# Sequence changes in a nanobody against UPF0225 protein FHX52_1342

The target was UPF0225 protein FHX52_1342 from Actinomycetes.

Target sequence: MTLGGGSRVVPEGELCPCDSTLPYAACCGPLVAGERLASTAEQLMRSRYTAYAVGEALHGWRTWHPATRPERVTPDPATTWTGLTVLRVEGGGEDDETGVVEFVARWREPSAGRGARTGELHEVSRFGRRAGRWLYVDGDVG

Starting nanobody, numbered sequentially along the chain: DVQLQASGGGSVQAGGSLRLSCVASQNVRLSADAGWYRQVPGSQRERVALIPGMALSYAGSVEGRFTISRDNAKNSIYLQMNNLKPEDSAVYYCRAVRRDEYWGQGTQVTVSS

The two are predicted to dock like this:
């Protein structure tokens, strides 16, 4: 179900792609579906990673701060996201107005006739609260 | 330490297509913050298509007509521009950010009515 540009269906009981060790339905699933709002910047960051990993770019766009949000966002078809490690969280708690989450997202991309290439995206992401909602502002990608 | 070389511009009639290329001088993957900007004389550079982290992003003015892509084996990013309009005429620049900001030298795109 990864072909044709549609969202991937996450099997019942499958662990969340964000590597929280929780089932998807108990972790990022409700956030990606728009059924709940993130309570912390870290929860939002994990849900945005998961959304891109399962092809739900709309969640990424809707949770992007309007001051920095691009007009249109799509998944990167060259990239399969294969894991997430959260390195550091500063602020971003339920009572905070700003937060920073540093993470590594692991990727794989197909290579014509040569097998898969793998690597990592390292980002220090900044989040802000607006009208009670956590939103991604921007990040430093290393 | 990274030099970017942009190419692929030219003259085309409205409705036509062009494909721009941007090649990095080092054998490195062009990462997030890579992308394409454009500039008309007398105006500021505007964002066209970027790779900000985990997604691809596009300016509203290109309305689905442009596609950014990567070929990491060639240290390159591309901009496929379809259904070109006269208002797309500009110098197109590729950009990358690591520690420092790096720009290609630009490639002229001219679309005639």
């Amino acid at each position: 179900m990864t072909l044709g540009g549609g969202s991937r269906v996450v099997p019942e009981g499958e662990l969340c792609p964000c590597d929280s060790t929780l089932p998807y339905a108990a972790c990022c699933g409700p956030l990606v579906a728009g059924e709940r709002l993130a309570s912390t910047a870290e929860q939002l960051m994990r849900s945005r990673y998961t959304a891109y990993a399962v092809g739900e770019a709309l969640h990424g766009w809707r949770t992007w701060h309007p001051a920095t949000r691009p007009e249109r966002v799509t998944p990167d078809p060259a990239t399969t996201w294969t894991g997430l490690t959260v390195l550091r969280v500063e602020g971003g708690g339920e009572d905070d107005e700003t937060g920073v989450v540093e993470f590594v997202a692991r990727w794989r991309e197909p290579s014509a006739g040569r097998g898969a290439r793998t690597g990592e995206l390292h980002e220090v992401s900044r989040f802000g609260r607006r009208a009670g909602r956590w939103l991604y502002v921007d990040g430093d990608v290393g | 330490d990274v030099q970017l070389q942009a190419s692929g511009g030219g003259s085309v009639q409205a409705g036509g297509s062009l494909r721009l290329s941007c090649v990095a001088s080092q054998n490195v993957r062009l990462s997030a913050d890579a992308g394409w900007y454009r500039q008309v004389p007398g105006s500021q550079r505007e964002r066209v298509a970027l790779i900000p982290g985990m997604a691809l992003s596009y300016a509203g003015s290109v309305e689905g007509r442009f596609t950014i892509s990567r070929d990491n084996a060639k240290n390159s990013i591309y901009l496929q521009m379809n259904n070109l309009k006269p208002e797309d005429s500009a110098v197109y620049y590729c950009r990358a950010v690591r520690r420092d900001e790096y720009w290609g030298q630009g490639t002229q795109v001219t679309v005639s009515s």

Every structure and binding outcome described here was predicted computationally rather than measured.

(1) A59Y gave a large predicted gain over the starting design and became the current lead. In the binder's CDR2, alanine had only grazed target E71, whereas tyrosine lay against target P70. Aromatic rings pair well with proline rings, which probably accounted for the gain. Binder M54 also acquired a backbone hydrogen bond to target W81.

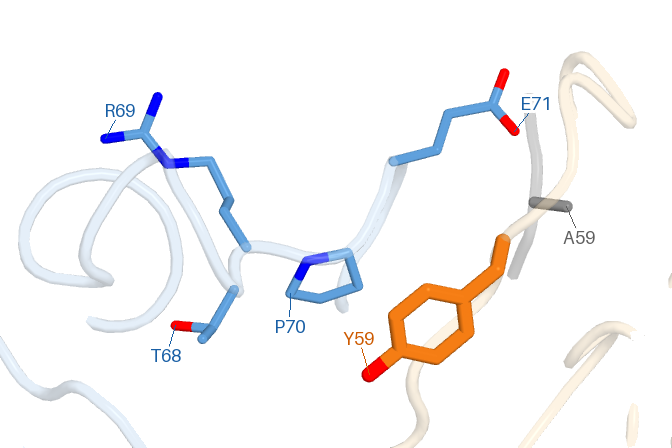
A59Y near target P70 and E71, with the old side chain in gray, the new one in orange and target residues in blue. Only one of the repeated predictions is pictured each time, with dashes for its possible hydrogen bonds; the description keeps to bonds found in a majority of the models.

(2) D33W/M54E scored far below the current lead and was discarded. No reliable binding arrangement emerged. Binder D33 had made no consistent contact, but M54 had been nestled among target Y49, Y52, W81 and F103. Burying a carboxylate in this aromatic pocket was the likely problem, although the bulky tryptophan in CDR1 may have contributed.

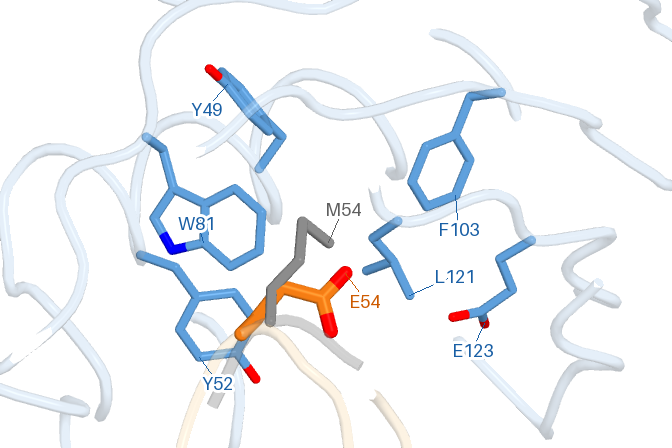
M54E among target Y49, Y52, W81 and F103.

(3) L30V/M54L was predicted to be advantageous, and both changes were kept. Binder position 30 had no lasting contact before or after. L54 retained the methionine's aromatic partners and also reached target L121, suggesting that a branched, less flexible side chain fitted the pocket better. The effects of the two changes could not be separated.

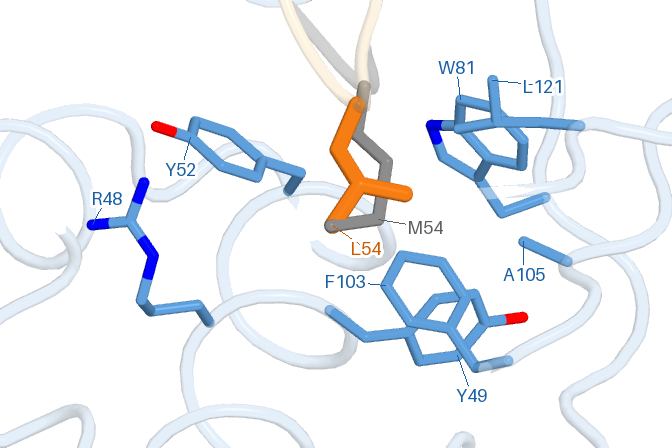
M54L with target Y49, Y52, W81, F103 and L121.

(4) A34V/P52T/S57V was expected to be a stronger binder and took over as the current lead. Where serine had rested on target P70 alone, binder V57 also met target W64, a nonpolar surface suited to valine. Binder T52 touched target V141 more lightly than proline had, and position 34 stayed outside the interface. The added packing was a plausible cause, but the gain belonged to the combination.

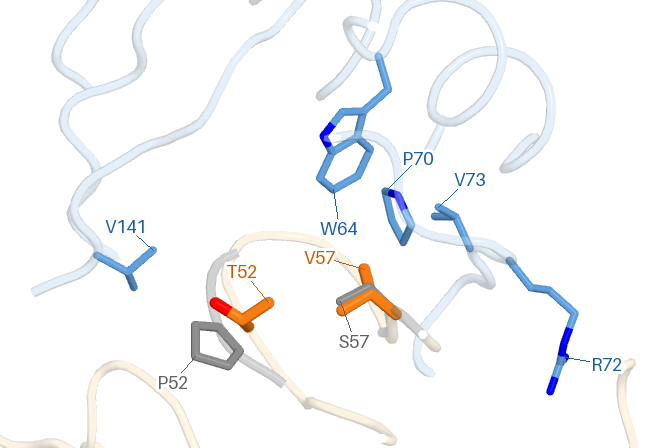
S57V and P52T near target W64, P70 and V141.

(5) L54K/L56R was predicted to destabilize the complex severely and was rejected. The binder shifted, and K54 abandoned most of the pocket to lie along target T79, W81 and W107, forming a salt bridge with target E109 but approaching the similarly charged R117. Binder R56 kept the backbone bond to target T74 without leucine's packing against D76, while binder A55 and V57 lost target Y52 and W64, respectively. The salt bridge apparently could not repay the lost hydrophobic burial.

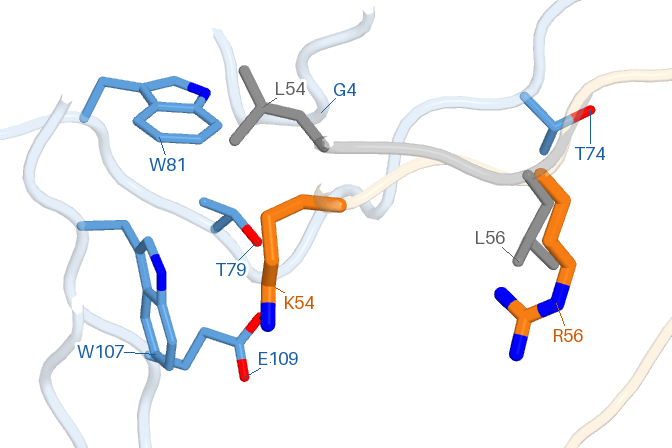
L54K/L56R near target T74, W81, W107 and E109, with the earlier binder superimposed on the new pose.

(6) R29K scored level with the current lead and was not adopted. Neither side chain at this CDR1 position engaged the target consistently, and the positive charge was conserved, so the interface had little reason to respond.

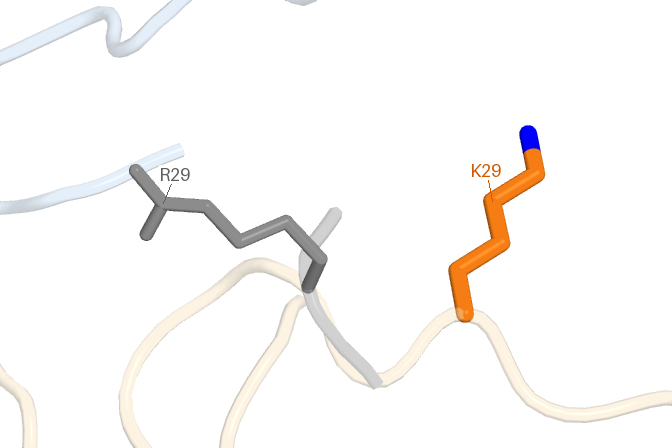
R29K, with the earlier binder superimposed on the new pose and no target residue near enough to draw.

(7) S31N/R99G was predicted to be tolerated, without benefit, and the current lead stood. Binder N31 brushed target E120, L121 and V141, where serine had made no regular contact, and position 99 in CDR3 remained unengaged. Elsewhere, binder V57 gained packing against target V73, while binder R29 approached the positive charge of target R117. These effects may have been minor or may have cancelled out.

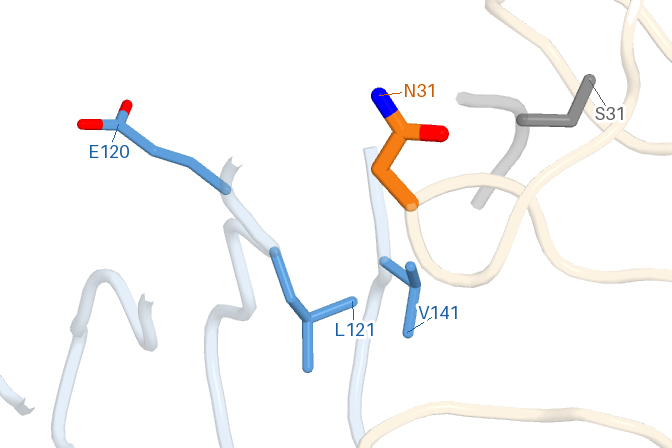
S31N near target E120, L121 and V141, with the earlier binder superimposed on the new pose.

(8) G53F/L54T/Y59H brought a large predicted loss and was dropped. The variant could not be placed on the target with confidence, leaving only the old contacts as clues. Phenylalanine added bulk where glycine had skirted target W81, L121, E123 and V141. Threonine offered the pocket less nonpolar surface, and histidine replaced the tyrosine resting on target P70. Any of these could have been harmful.

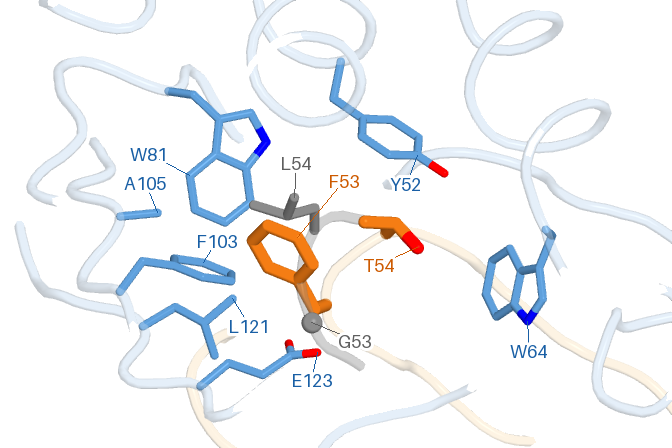
L54T and G53F near target Y52, W64, W81, F103 and E123.

(9) Y58R alone was predicted to be highly damaging and was not kept. Tyrosine had lain against target R72, with its backbone hydrogen-bonded to that of target E71 and R72. With arginine, no dependable complex was modelled. Since arginine can make the same backbone bonds, the likely causes were loss of the ring's packing and repulsion from target R72.

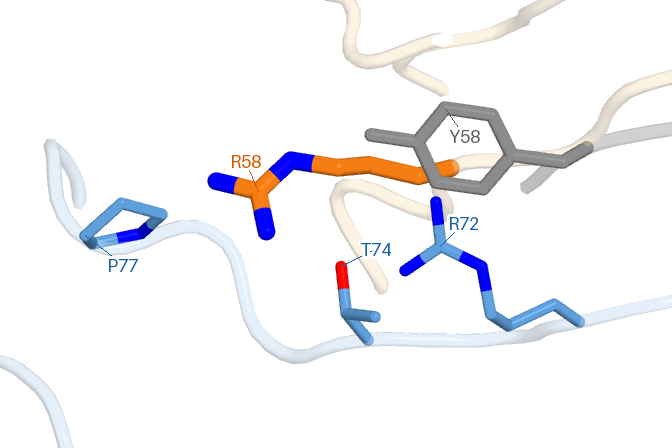
Y58R near target R72, T74 and P77, with the variant superimposed on the earlier pose.

(10) L56T/V57Y was expected to be a much weaker binder and was set aside. Its binding mode was uncertain. In the current lead, L56 had paired with the backbone of target T74 and leaned on D76, while V57 fitted against target W64 and P70. Tyrosine may have been too large for that space, or threonine too small and polar to replace leucine.

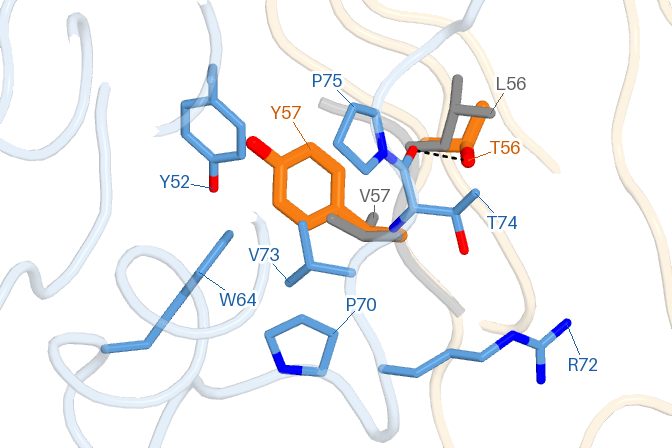
V57Y and L56T beside target W64, P70, V73 and T74.

(11) L54Y/A55K scored far below the current lead and went no further. Binder Y54 kept leucine's pocket partners and added a backbone bond to target D76, while K55 reached beyond alanine's partner, target Y52, to W64 and V73. These contacts did not readily explain the loss. Possible costs were a crowded pocket, a lysine charge in nonpolar surroundings, and the approach of binder E63 to the equally negative target E71.

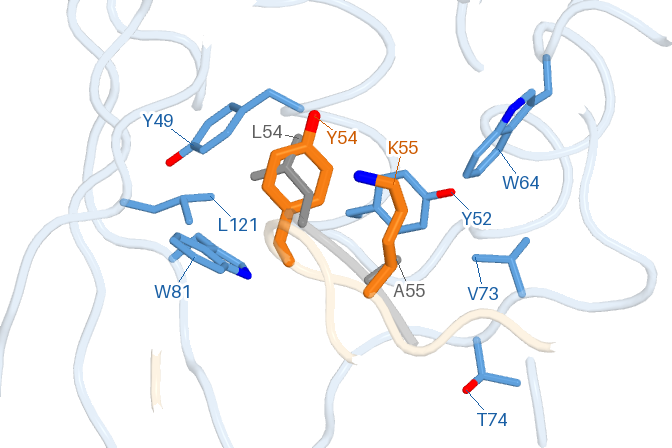
L54Y/A55K among target Y49, Y52, W64, V73 and W81.

(12) For R29F/L54I/Y59A, the predicted loss was large, and the current lead was retained. No convincing arrangement of the complex was found. Restoring A59 removed the ring that had covered target P70, reversing a change that had been favorable alone. Isoleucine, which branches closer to the backbone than leucine, may also have fitted the pocket poorly. Binder R29 had no stable contact to lose.

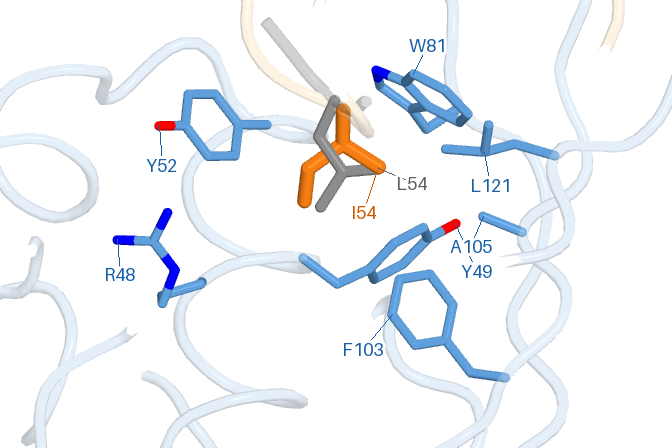
L54I with target Y49, Y52, W81, F103 and L121.

(13) Y59R was predicted to destabilize the complex greatly and was discarded. Arginine gave up the packing against target P70 and only skimmed E71, despite their opposite charges. Binder Y58 and F66 lost backbone bonds to target E71 and R72, respectively. New contacts, including a salt bridge from binder E63 to target R72, did not compensate, suggesting that ring packing mattered more here than charge pairing.

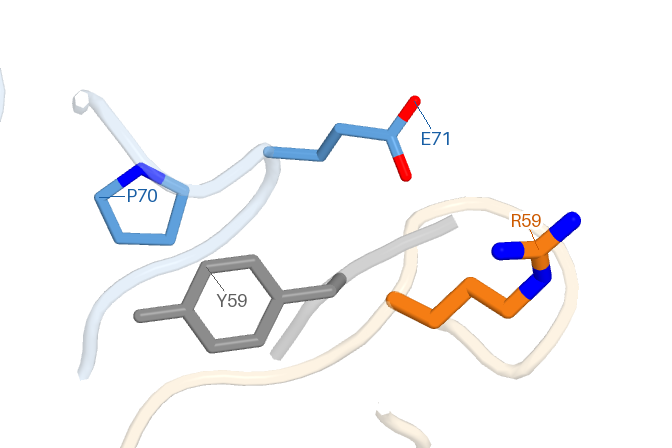
Y59R beside target P70 and E71.

(14) N27G/D33N/Y58R was expected to bind far more weakly and was rejected. The modelling yielded no trustworthy placement. Binder N27 had made no regular contact and D33 had only grazed target V141. Y58R had already been damaging alone, so exchanging the ring beside target R72 for a positive charge was probably sufficient, and the CDR1 changes did not rescue it.

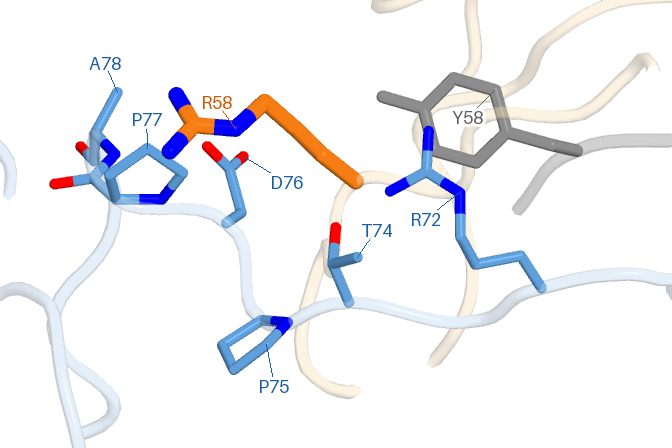
Y58R near target R72, T74 and D76, with the variant superimposed on the earlier pose.

(15) R29Q/L54P/Y58T was predicted to be severely damaging and was not carried forward. Binder P54 still touched target Y52 and W81 but no longer reached Y49, F103 or L121. Binder T58 preserved the backbone bonds to target E71 and R72 without the tyrosine's packing, and position 29 remained unengaged. Backbone pairing, even with a new bond to target D76, seemed unable to replace side-chain burial.

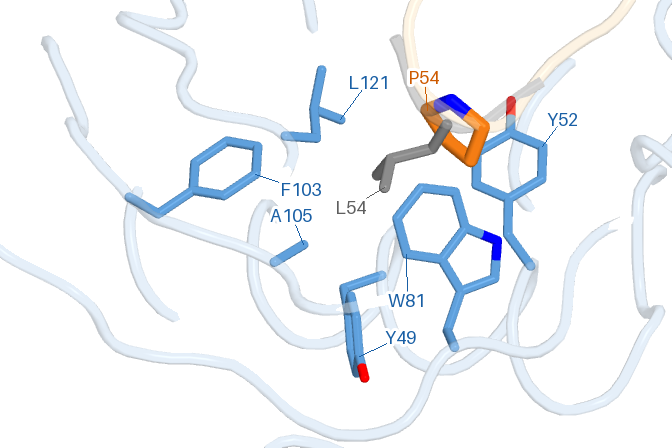
L54P among target Y49, Y52, W81, F103 and L121.

(16) R29F/S31N/D33E scored above the current lead and replaced it. Unlike serine, binder N31 formed a hydrogen bond to the backbone of target H122 and rested against G142. Binder F29 made no lasting contact, and E33, like aspartate, only brushed target V141. The new CDR1 anchor may have helped, but S31N/R99G had produced neither this bond nor a gain, so asparagine alone could not be credited.

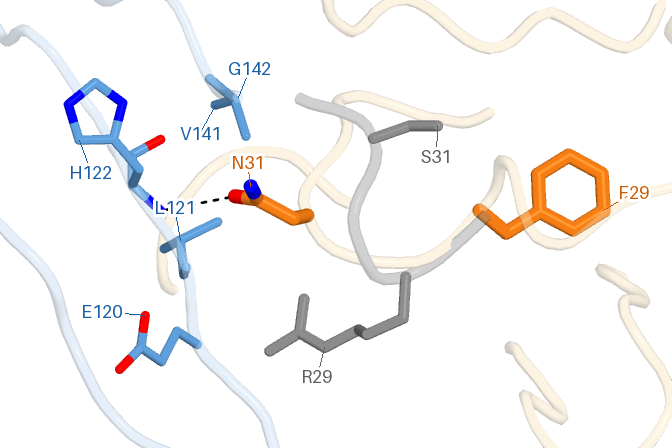
S31N and R29F with target L121, H122 and G142, the earlier binder superimposed on the new pose.

(17) G53A produced neither a predicted gain nor a loss, and glycine was retained. Glycine had made only glancing contacts, whereas the added methyl group met target W64 and Y136. However, binder L54 lost target L121, and binder N31 exchanged its hydrogen bond to target H122 for one to W107. Contacts appeared to be redistributed without net benefit.

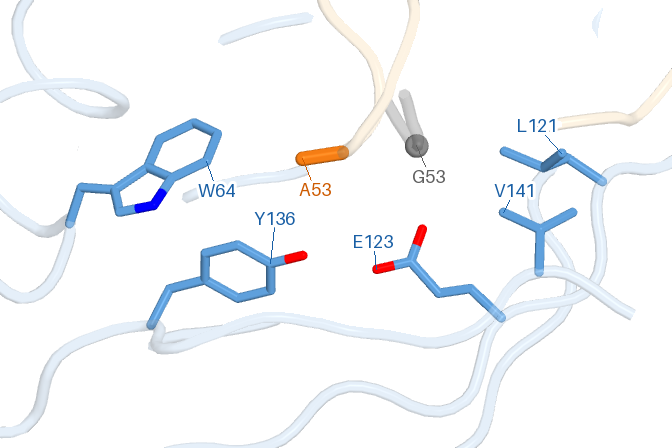
G53A near target W64, L121, E123 and Y136.

(18) L54F/L56I/R99G was expected to be a weaker binder and was not adopted. Binder F54 added target A105 to leucine's pocket partners, I56 kept the contacts with target T74 and D76, and G99 gained a backbone bond to target V141. Binder N31 again switched from target H122 to W107. The contacts offered no clear reason for the loss, although the larger ring may have strained the pocket.

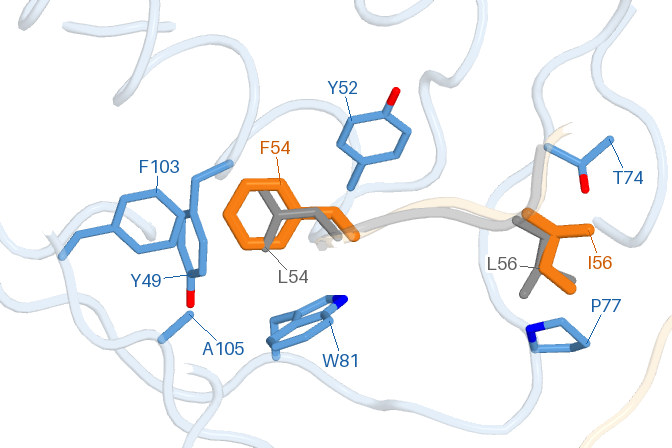
L54F and L56I with target Y52, T74, W81, F103 and A105.

The best design overall was variant 16, which carried R29F/L30V/S31N/D33E/A34V/P52T/M54L/S57V/A59Y. It scored far above the starting nanobody, and its interface was predicted with confidence.

Final sequence: DVQLQASGGGSVQAGGSLRLSCVASQNVFVNAEVGWYRQVPGSQRERVALITGLALVYYGSVEGRFTISRDNAKNSIYLQMNNLKPEDSAVYYCRAVRRDEYWGQGTQVTVSS

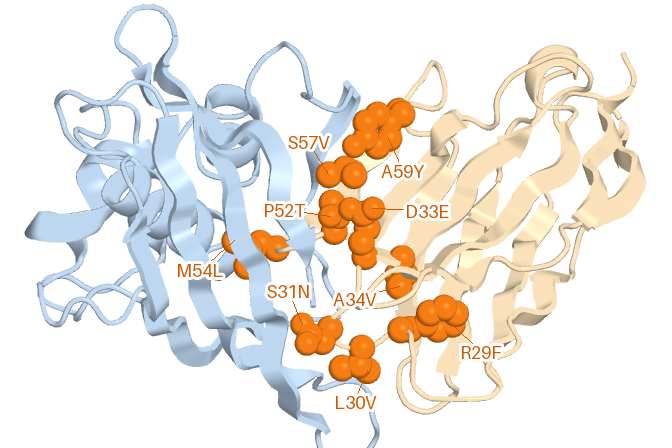
The final complex, with the target in pale blue, the binder in pale orange and side chains that differ from the start as orange spheres.

Taken together, the predictions favored an interface carried by binder CDR2 residues 54–59. The preferred designs placed leucine at 54 in the pocket of target Y49, Y52, W81, F103 and L121, with alanine at 55 against target Y52 and valine at 57 against target W64 and P70. Binder L56 and Y58 paired their backbones with target T74, R72 and E71. Single changes gave the firmest support to tyrosines at 58 and 59, lying on target R72 and P70. At the periphery, the binder accommodated glycine or alanine at 53 and varied side chains at 29, while N31 offered a possible extra anchor.

The predictions disfavored arginine at binder 58 or 59. Less certainly, because the changes came in combinations, they also disfavored charged, polar, β-branched, aromatic or proline residues at 54, bulky residues at 53, 55 or 57, and replacement of L56. Closely fitting nonpolar and aromatic side chains appeared to suit this target better than added charge or sheer bulk.